# Binding the exposed strand of a Pseudomonadota toxin

An arginine just after the first residue of the target, a toxin from Pseudomonadota, meets a cluster of acidic side chains on a 78-residue minibinder. Beside it, the binder's third strand pairs with a target strand, backbone to backbone.

Target: MRAVFVELVAFRKHRSDYLSDDEYRFLQEELLAEPGAGDVIRGTGGLRKLRFADKRRNKGKRGGLRVIYYYWVGGFQFWMFTLYDKDEMSDLTNDERKELARMLEVEIAQRSAR

Starting binder: IKLSASKDDGGLTAIIIVDDEDVGPIDIRIFADTKEEMKEDGKIVFEFLIKRIEKANPKKVKEYKEAYKEFLKLVDAL

Computed backbone of the complex, before any changes:
Amino acid sequence: MRAVFVELVAFRKHRSDYLSDDEYRFLQEELLAEPGAGDVIRGTGGLRKLRFADKRRNKGKRGGLRVIYYYWVGGFQFWMFTLYDKDEMSDLTNDERKELARMLEVEIAQRSAR
Amino acid sequence: IKLSASKDDGGLTAIIIVDDEDVGPIDIRIFADTKEEMKEDGKIVFEFLIKRIEKANPKKVKEYKEAYKEFLKLVDAL
């Protein structure tokens, strides 16, 4: 499989708090197998929310992670925006959606600029 | 910038870790089936990084270009 994973600031900052290297590898393999697995988040310009449960985390850790990403079809790229535990946050607020949409617009503009 | 590359039965993997406050922190993982694909995708990634550092701190551009050359050496050695 051919893919690029770009871990943006918030994702990189929080990933190790929620995912071991092995668990992150399973997340990447799931996305490689099915890039559209996440639900499209309305009003963000195409960000997706994936519910991730890693069977190897059954040692008292709840598998209720939400991963926010963008699949850039033109370059086989996954832009990993952030992740959070559903127990800490049940859904994104309107302000959070606006911020994520702005971040996506910036990344797209920088990629497309001439 | 920290770089690594490896090969296994599933293909080629490269990891690019940018711990530069001017650009990052950003971690990038590239998966490819061939060295040619890895180099093609790596070129796109480094063009993106160089564009960002050029805007943020142009004095560091040479450092990023040197990292790209090392990336190519790592991929060639796979």
């Amino acid at each position: 499989m051919r893919a690029v994973f770009v871990e943006l600031v918030a994702f990189r900052k929080h990933r190790s708090d929620y995912l071991s290297d092995d668990e992150y590898r399973f997340l990447q393999e799931e996305l490689l197998a099915e890039p559209g697995a996440g639900d499209v988040i309305r009003g963000t310009g195409g960000l997706r929310k994936l519910r991730f449960a890693d069977k190897r985390r059954n040692k008292g850790k709840r598998g209720g992670l939400r991963v926010i990403y963008y699949y850039w079809v033109g370059g086989f790229q996954f832009w990993m925006f952030t992740l959070y535990d559903k127990d800490e946050m049940s859904d994104l607020t309107n302000d959070e959606r606006k911020e994520l949409a702005r971040m996506l617009e910036v990344e797209i503009a920088q990629r497309s600029a001439r | 910038i920290k770089l690594s590359a490896s090969k296994d039965d599933g293909g080629l993997t490269a990891i690019i870790i940018v711990d530069d406050e001017d650009v990052g922190p950003i971690d990038i993982r590239i998966f490819a089936d061939t060295k040619e694909e890895m180099k093609e995708d790596g070129k796109i990634v480094f063009e993106f990084l160089i564009k960002r550092i050029e805007k943020a701190n142009p004095k560091k551009v040479k450092e990023y270009k040197e990292a790209y050359k090392e990336f190519l050496k790592l991929v060639d050695a796979l």

All structures and outcomes here are computed predictions, plausible but never measured. Each trial mutates the working design, the best binder so far. Residues belong to the binder unless labelled as the target's.

## The paired strand and its neighboring helix

Trial 1. Strand residue I28 rests against target V6, and helix residue I44 grazes target Q77. Does I28->K with I44->V improve predicted binding?

Prediction: No, it is a regression, with no dependable pose. Placing a charge against valine may be costly, though the mutations are not separated.

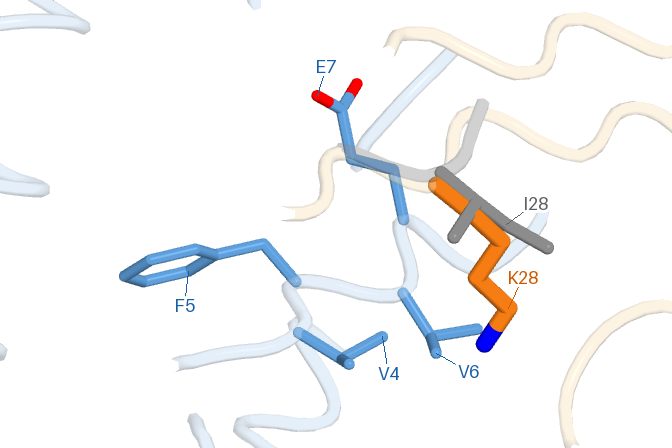
I28->K, overlaid on the earlier pose near target V6, with the old side chain gray, the new one orange and target residues blue. Dashes in these pictures mark polar contacts in a single prediction; only those that persist from model to model count as bonds in the text.

Trial 2. D41, in the helix, forms a salt bridge with target R2 and touches target V4. Would the model prefer D41->E over the working design?

Prediction: No, the working design is expected to bind better. The variant's placement is uncertain. Since the charge is unchanged, glutamate's extra length probably fits poorly.

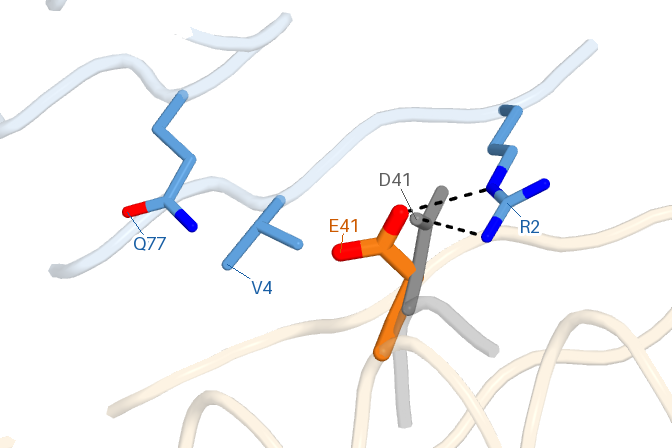
D41->E beside target R2, V4 and Q77.

Trial 3. Loop residue E21 has no steady contact, while helix residue R52 pairs with target E107 and hydrogen-bonds to target Q110. Is E21->P with R52->Q likely to strengthen binding?

Prediction: No, it probably weakens it. No reliable arrangement emerges. Glutamine cannot keep the salt bridge, and proline may also strain the loop.

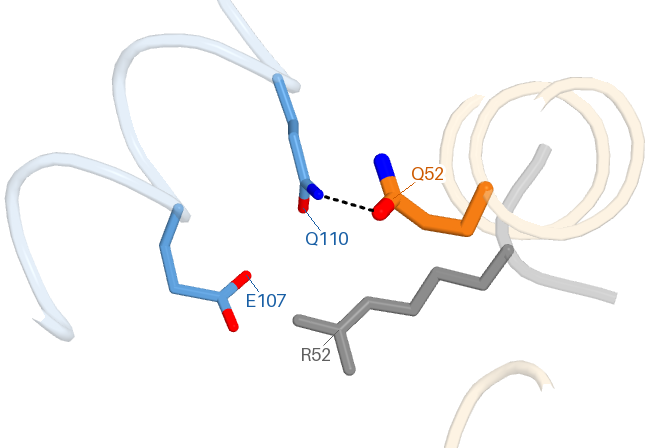
R52->Q beside target E107 and Q110.

Trial 4. Helix residue E37 lies against target R2, the salt-bridge partner of D41. Is E37->K with D41->E bad news for predicted binding?

Prediction: Yes, modelled binding suffers, and the pose is unresolved. D41->E is already unfavorable alone, and lysine may add repulsion from the target arginine.

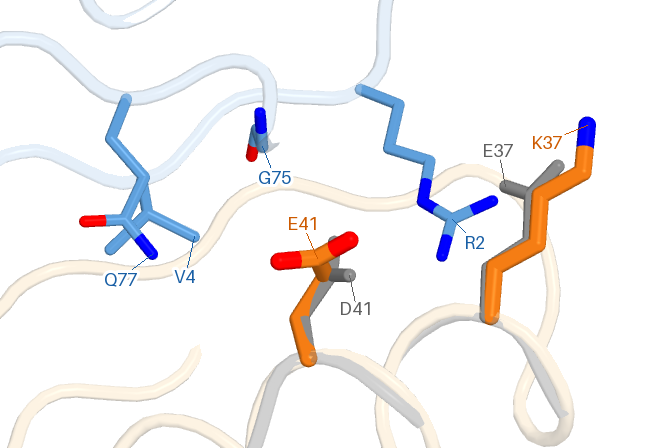
E37->K and D41->E, overlaid on the earlier pose near target R2 and V4.

Trial 5. E37 touches target R2, and its helix neighbor E40 forms a salt bridge there. Is the variant with E37->D and E40->Q expected to bind more tightly?

Prediction: No, computed binding is weaker. The new contacts are uncertain, but shortening one acid and neutralizing another plausibly loosens the hold on target R2.

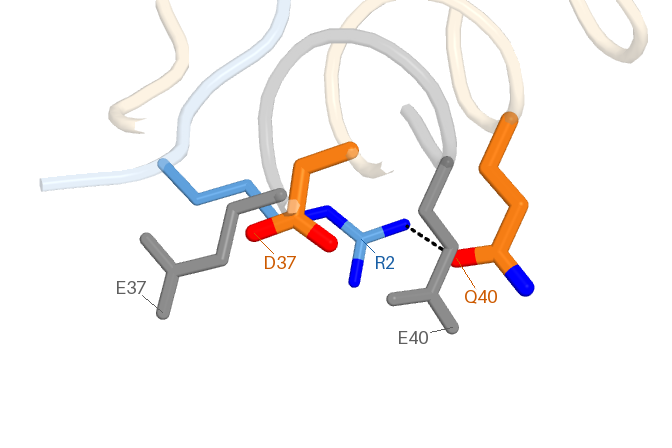
E37->D and E40->Q around target R2.

Trial 6. In the loops, D19 pairs with target R12, and D33 touches target M1 and hydrogen-bonds to its backbone. Helix residue F48 skims target E107, Q110 and R111. Do D19->Q, D33->L and F48->L improve predicted binding?

Prediction: No, they are a setback, leaving no trustworthy pose. Losing the aspartates' polar contacts could be responsible, although no mutation is isolated.

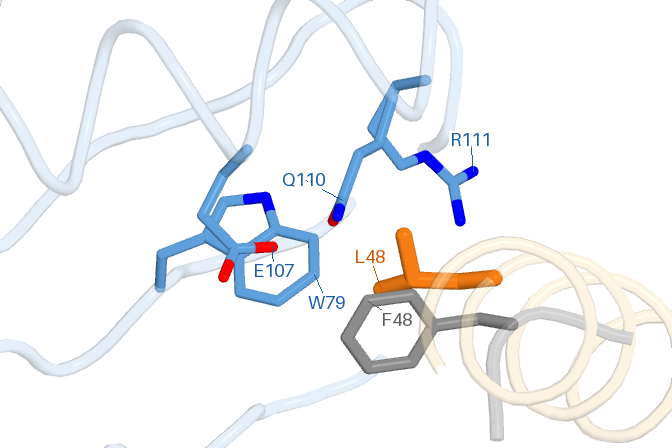
F48->L among target W79, E107, Q110 and R111.

Trial 7. Strand residue F31 bonds backbone to backbone with target A3 and nestles against target F5, R25 and Q28. F48 brushes the target helix around Q110. Would the model prefer F31->E with F48->L?

Prediction: No, it favors the working design and cannot place the variant reliably. Glutamate probably substitutes poorly for a ring packed against another ring.

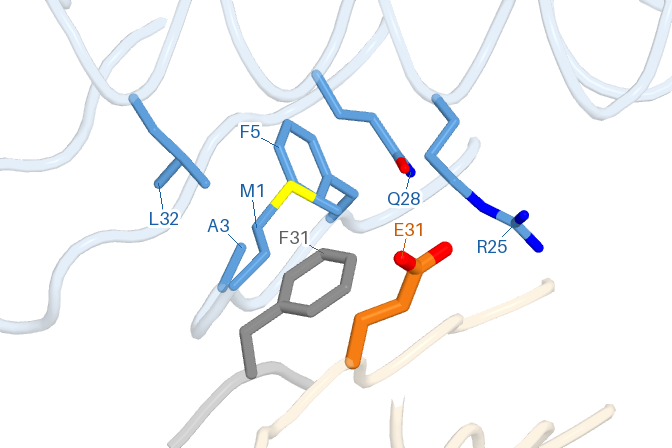
F31->E near target F5, R25 and Q28.

Trial 8. F31 lies against target F5, and I44 just reaches target Q77. Is F31->E with I44->G likely to strengthen binding?

Prediction: No, it probably weakens it, and the geometry stays unsettled. Both F31->E variants lose, hinting that the ring matters, but glycine could also destabilize the helix.

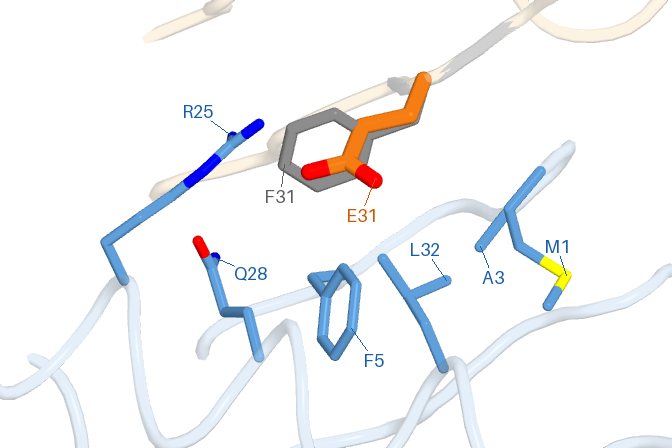
F31->E, overlaid on the earlier pose near target A3, F5 and Q28.

## Around target E7, R12 and the start of the chain

Trial 9. Strand residue D27 pairs its backbone with target E7 and forms a salt bridge with target R12, but sits near the negative charge of target E7. Helix residue K51 hydrogen-bonds to the backbone of target A113. Is D27->H with K51->R bad news for predicted binding?

Prediction: No, modelled binding rises, and both mutations enter the working design. H27 keeps the backbone bond and packing, while R51 only grazes target Q110. F48 gains contact with target W79, and both salt bridges to target R12, including that of D19, disappear. Relief of charge repulsion might contribute, but neither mutation can claim the gain alone.

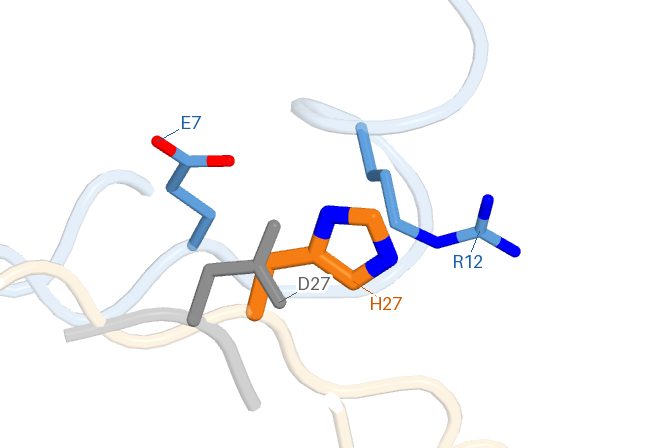
D27->H beside target E7 and R12.

Trial 10. H27 touches target E7 and R12, and strand residue A32 shares a backbone hydrogen bond with target M1. Is the variant with H27->R and A32->W expected to bind more tightly?

Prediction: No, computed binding is far weaker, with no credible pose. Tryptophan may crowd the strand's end, though this pair cannot assign blame.

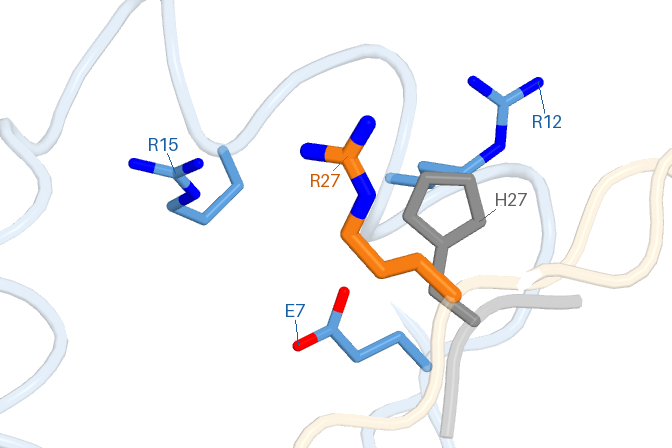
H27->R, overlaid on the earlier pose near target E7, R12 and R15.

Trial 11. A32 bonds to the backbone of target M1, while R52 now lacks a steady partner. Does A32->M with R52->L improve predicted binding?

Prediction: No, it is a large regression, and the contacts are unresolved. Another loss with a bigger residue at position 32 suggests limited room, though removing R52 may matter too.

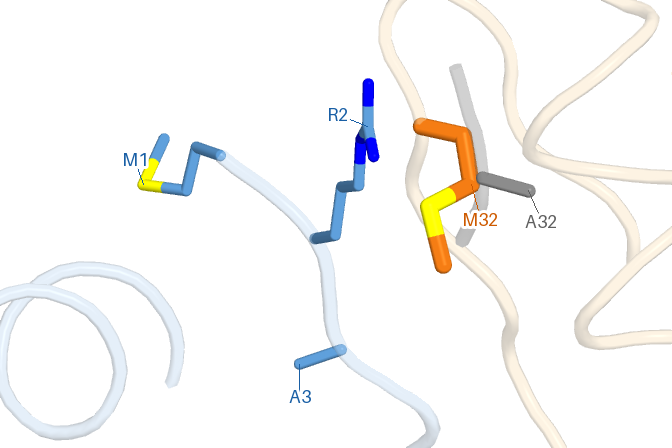
A32->M beside target M1, R2 and A3.

Trial 12. H27 lies against target E7 and R12, D33 holds target M1, and E37 now forms a salt bridge with target R2. Would the model prefer H27->F, D33->K and E37->D together?

Prediction: No, the working design is expected to bind far better. The variant finds no clear placement. Disturbing two acids near the positively charged start of the target is one possible cause.

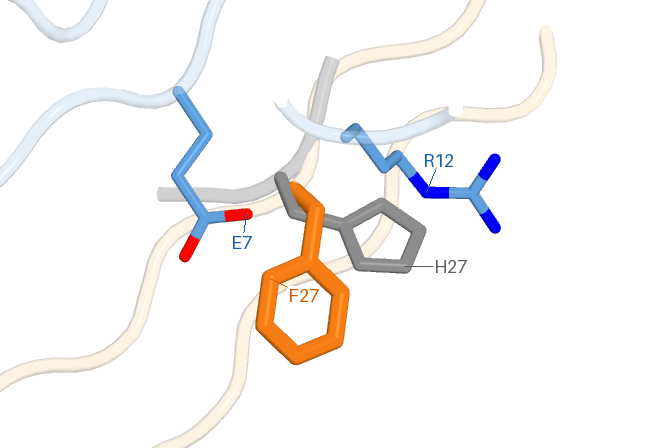
H27->F beside target E7 and R12.

Trial 13. D41 engages target R2 and V4, and I44 lightly touches target Q77. Is D41->T with I44->F likely to strengthen binding?

Prediction: No, it probably weakens it greatly. The pose is doubtful. Threonine gives up the charge needed for the salt bridge, and phenylalanine may be too bulky.

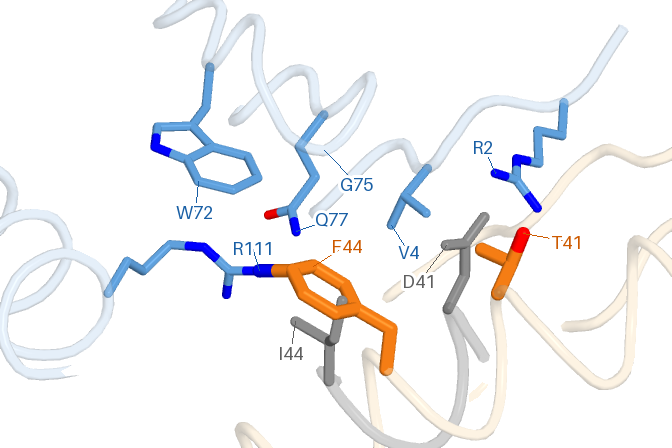
D41->T and I44->F near target R2, V4, W72 and Q77.

Trial 14. F31 contacts target M1, A3, F5 and Q28, E40 pairs with target R2, and helix residue V45 brushes target V4. Are F31->L, E40->K and V45->A bad news for predicted binding?

Prediction: Yes, modelled binding suffers badly, and no convincing complex forms. A reversed charge beside target R2 and reduced hydrophobic packing could both contribute.

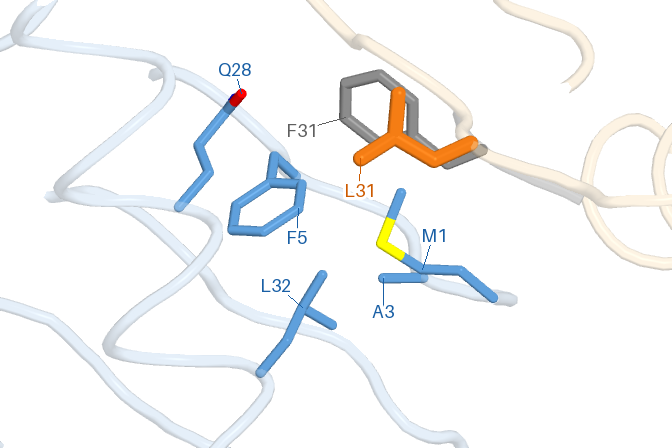
F31->L among target M1, A3, F5 and Q28.

## The flanking loops and the middle of the strand

Trial 15. Loop residue G10 grazes target M1, and V18, in the second strand, currently has no steady contact. Is the variant with G10->K and V18->I expected to bind more tightly?

Prediction: Yes, computed binding is tighter, and both mutations are carried forward. K10 only skims target M1, R25 and E29, I18 has no lasting partner, and D33 stops packing against target M1. These contacts do not explain the gain.

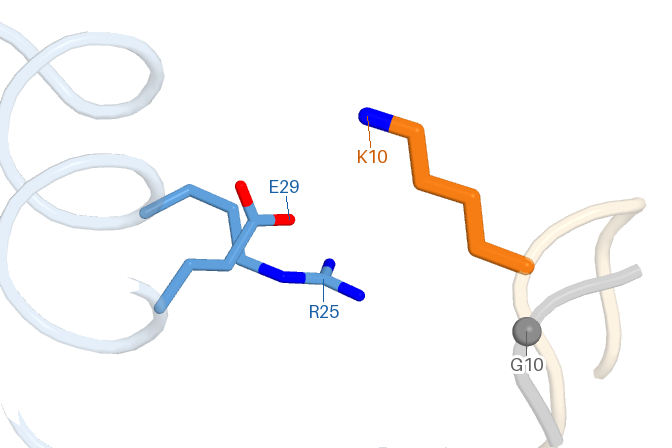
G10->K near target R25 and E29.

Trial 16. H27 pairs its backbone with target E7 and touches target R12, while D33 bonds to the backbone of target M1. Does H27->D with D33->S improve predicted binding?

Prediction: No, it is neither better nor worse, so the working design stays. D27 and D19 regain salt bridges to target R12, but D27 again sits near the like charge of target E7, and S33 hardly reaches target M1. Gains and losses may cancel.

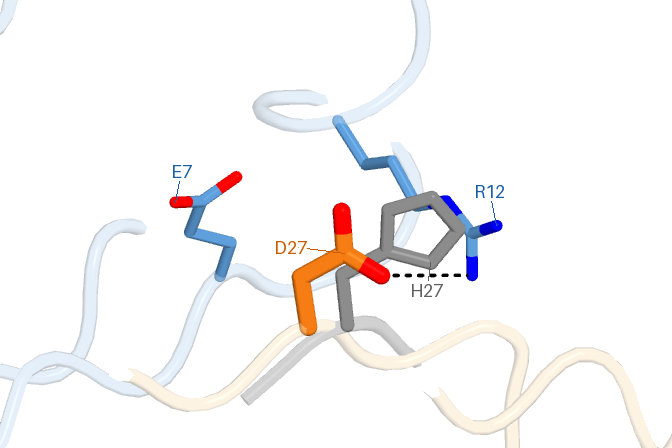
H27->D beside target E7 and R12.

Trial 17. On the strand, I26 brushes target V6 and E7. R29 pairs its backbone with target F5 and forms a salt bridge with target E7, close to the like charge of target R15. V45 now rests on target V4. Would the model prefer I26->Q, R29->W and V45->I together?

Prediction: Yes, the variant is expected to bind better, and all three are kept. Q26 hydrogen-bonds to target R111. W29 retains the backbone bond, hydrogen-bonds to target E7 and lies against target Y24, while I45 stays on target V4. F48 shifts from target W79 to target Q110, whose backbone R51 now bonds. Tryptophan may offer broad packing without repelling target R15, but the credit belongs to the set.

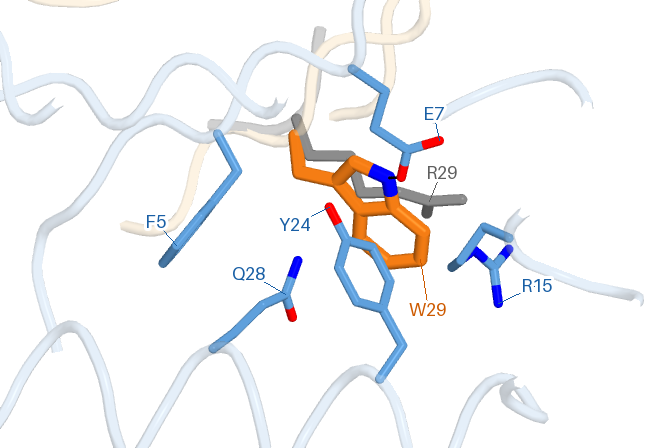
R29->W among target F5, E7, R15 and Y24.

Trial 18. H27 keeps its backbone bond to target E7 and rests against target E7 and R12. Is H27->R alone likely to strengthen binding?

Prediction: Yes, likely, and it joins the working design. R27 preserves those contacts despite nearby target R15. I18 and Q26 gain backbone hydrogen bonds to target R12, and W29 reaches target D21, so the benefit may be indirect. This points to A32->W as the problem in trial 10, although the surrounding sequence has since changed.

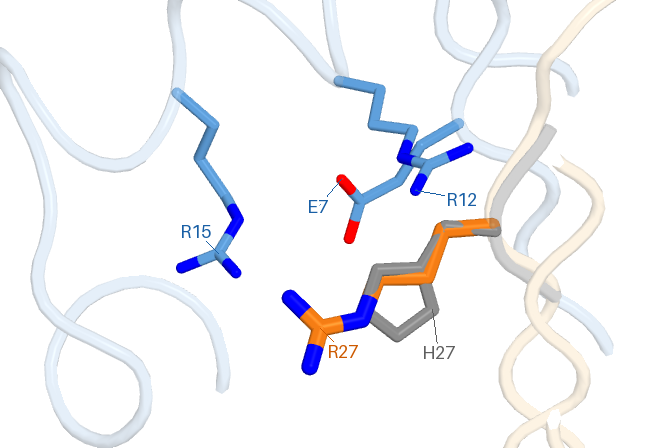
H27->R near target E7, R12 and R15.

Trial 19. K10 makes glancing contact with target M1 and R25. Is K10->G bad news for predicted binding?

Prediction: No, it is neutral news, and K10 stays. Glycine only grazes target M1. Contacts from Q26 to target V6, W29 to target D21 and R51 to target R111 drop away without evident cost. The lysine seems dispensable, hinting that V18->I mattered in trial 15.

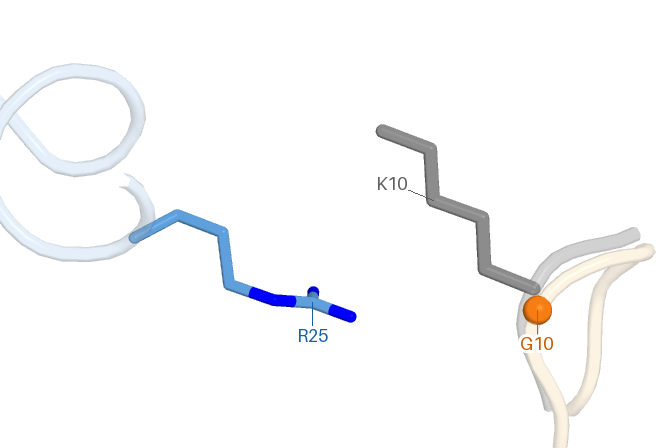
K10->G near target R25.

## What this target wants from a binder

The best design comes from trial 18 and is predicted to bind far better than the start. It carries G10->K, V18->I, I26->Q, D27->R, R29->W, V45->I and K51->R.

Best binder: IKLSASKDDKGLTAIIIIDDEDVGPQRIWIFADTKEEMKEDGKIIFEFLIRRIEKANPKKVKEYKEAYKEFLKLVDAL

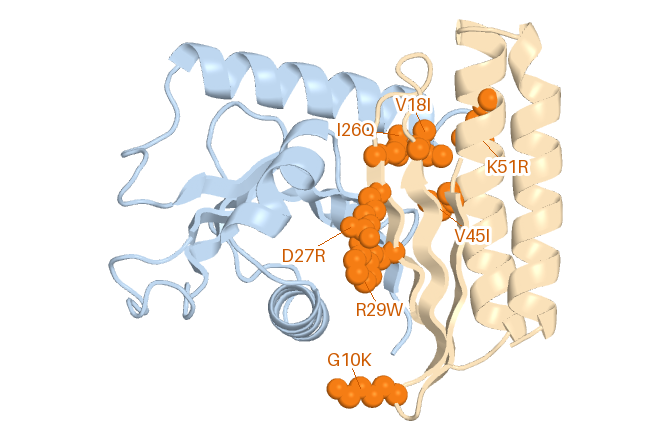
The whole final complex, with the target pale blue, the binder pale orange and side chains that differ from the start as orange spheres.

The predictions favor a continuous backbone pairing, in which binder positions 25, 27, 29, 31 and 32 bond to target V9, E7, F5, A3 and M1. Hydrophobic I28 covers target V6, while I30 and I45 cover target V4. Aromatic W29 and F31 reach the target helix bearing Y24 and Q28, and arginine is preferred to histidine at position 27 in this setting.

Around that strand, the predictions favor an acidic cluster of E37, E40 and D41 at target R2, with aspartate preferred to glutamate at 41. D19 pairs with target R12, and polar Q26, R51 and R52 join F48 along the target stretch from E107 to R114.

They disfavor disturbing the acidic cluster, putting charge at 28 or 31, and adding bulk at 32. Most of these warnings rest on combined mutations, so they are less certain than the single changes at 27 and 41.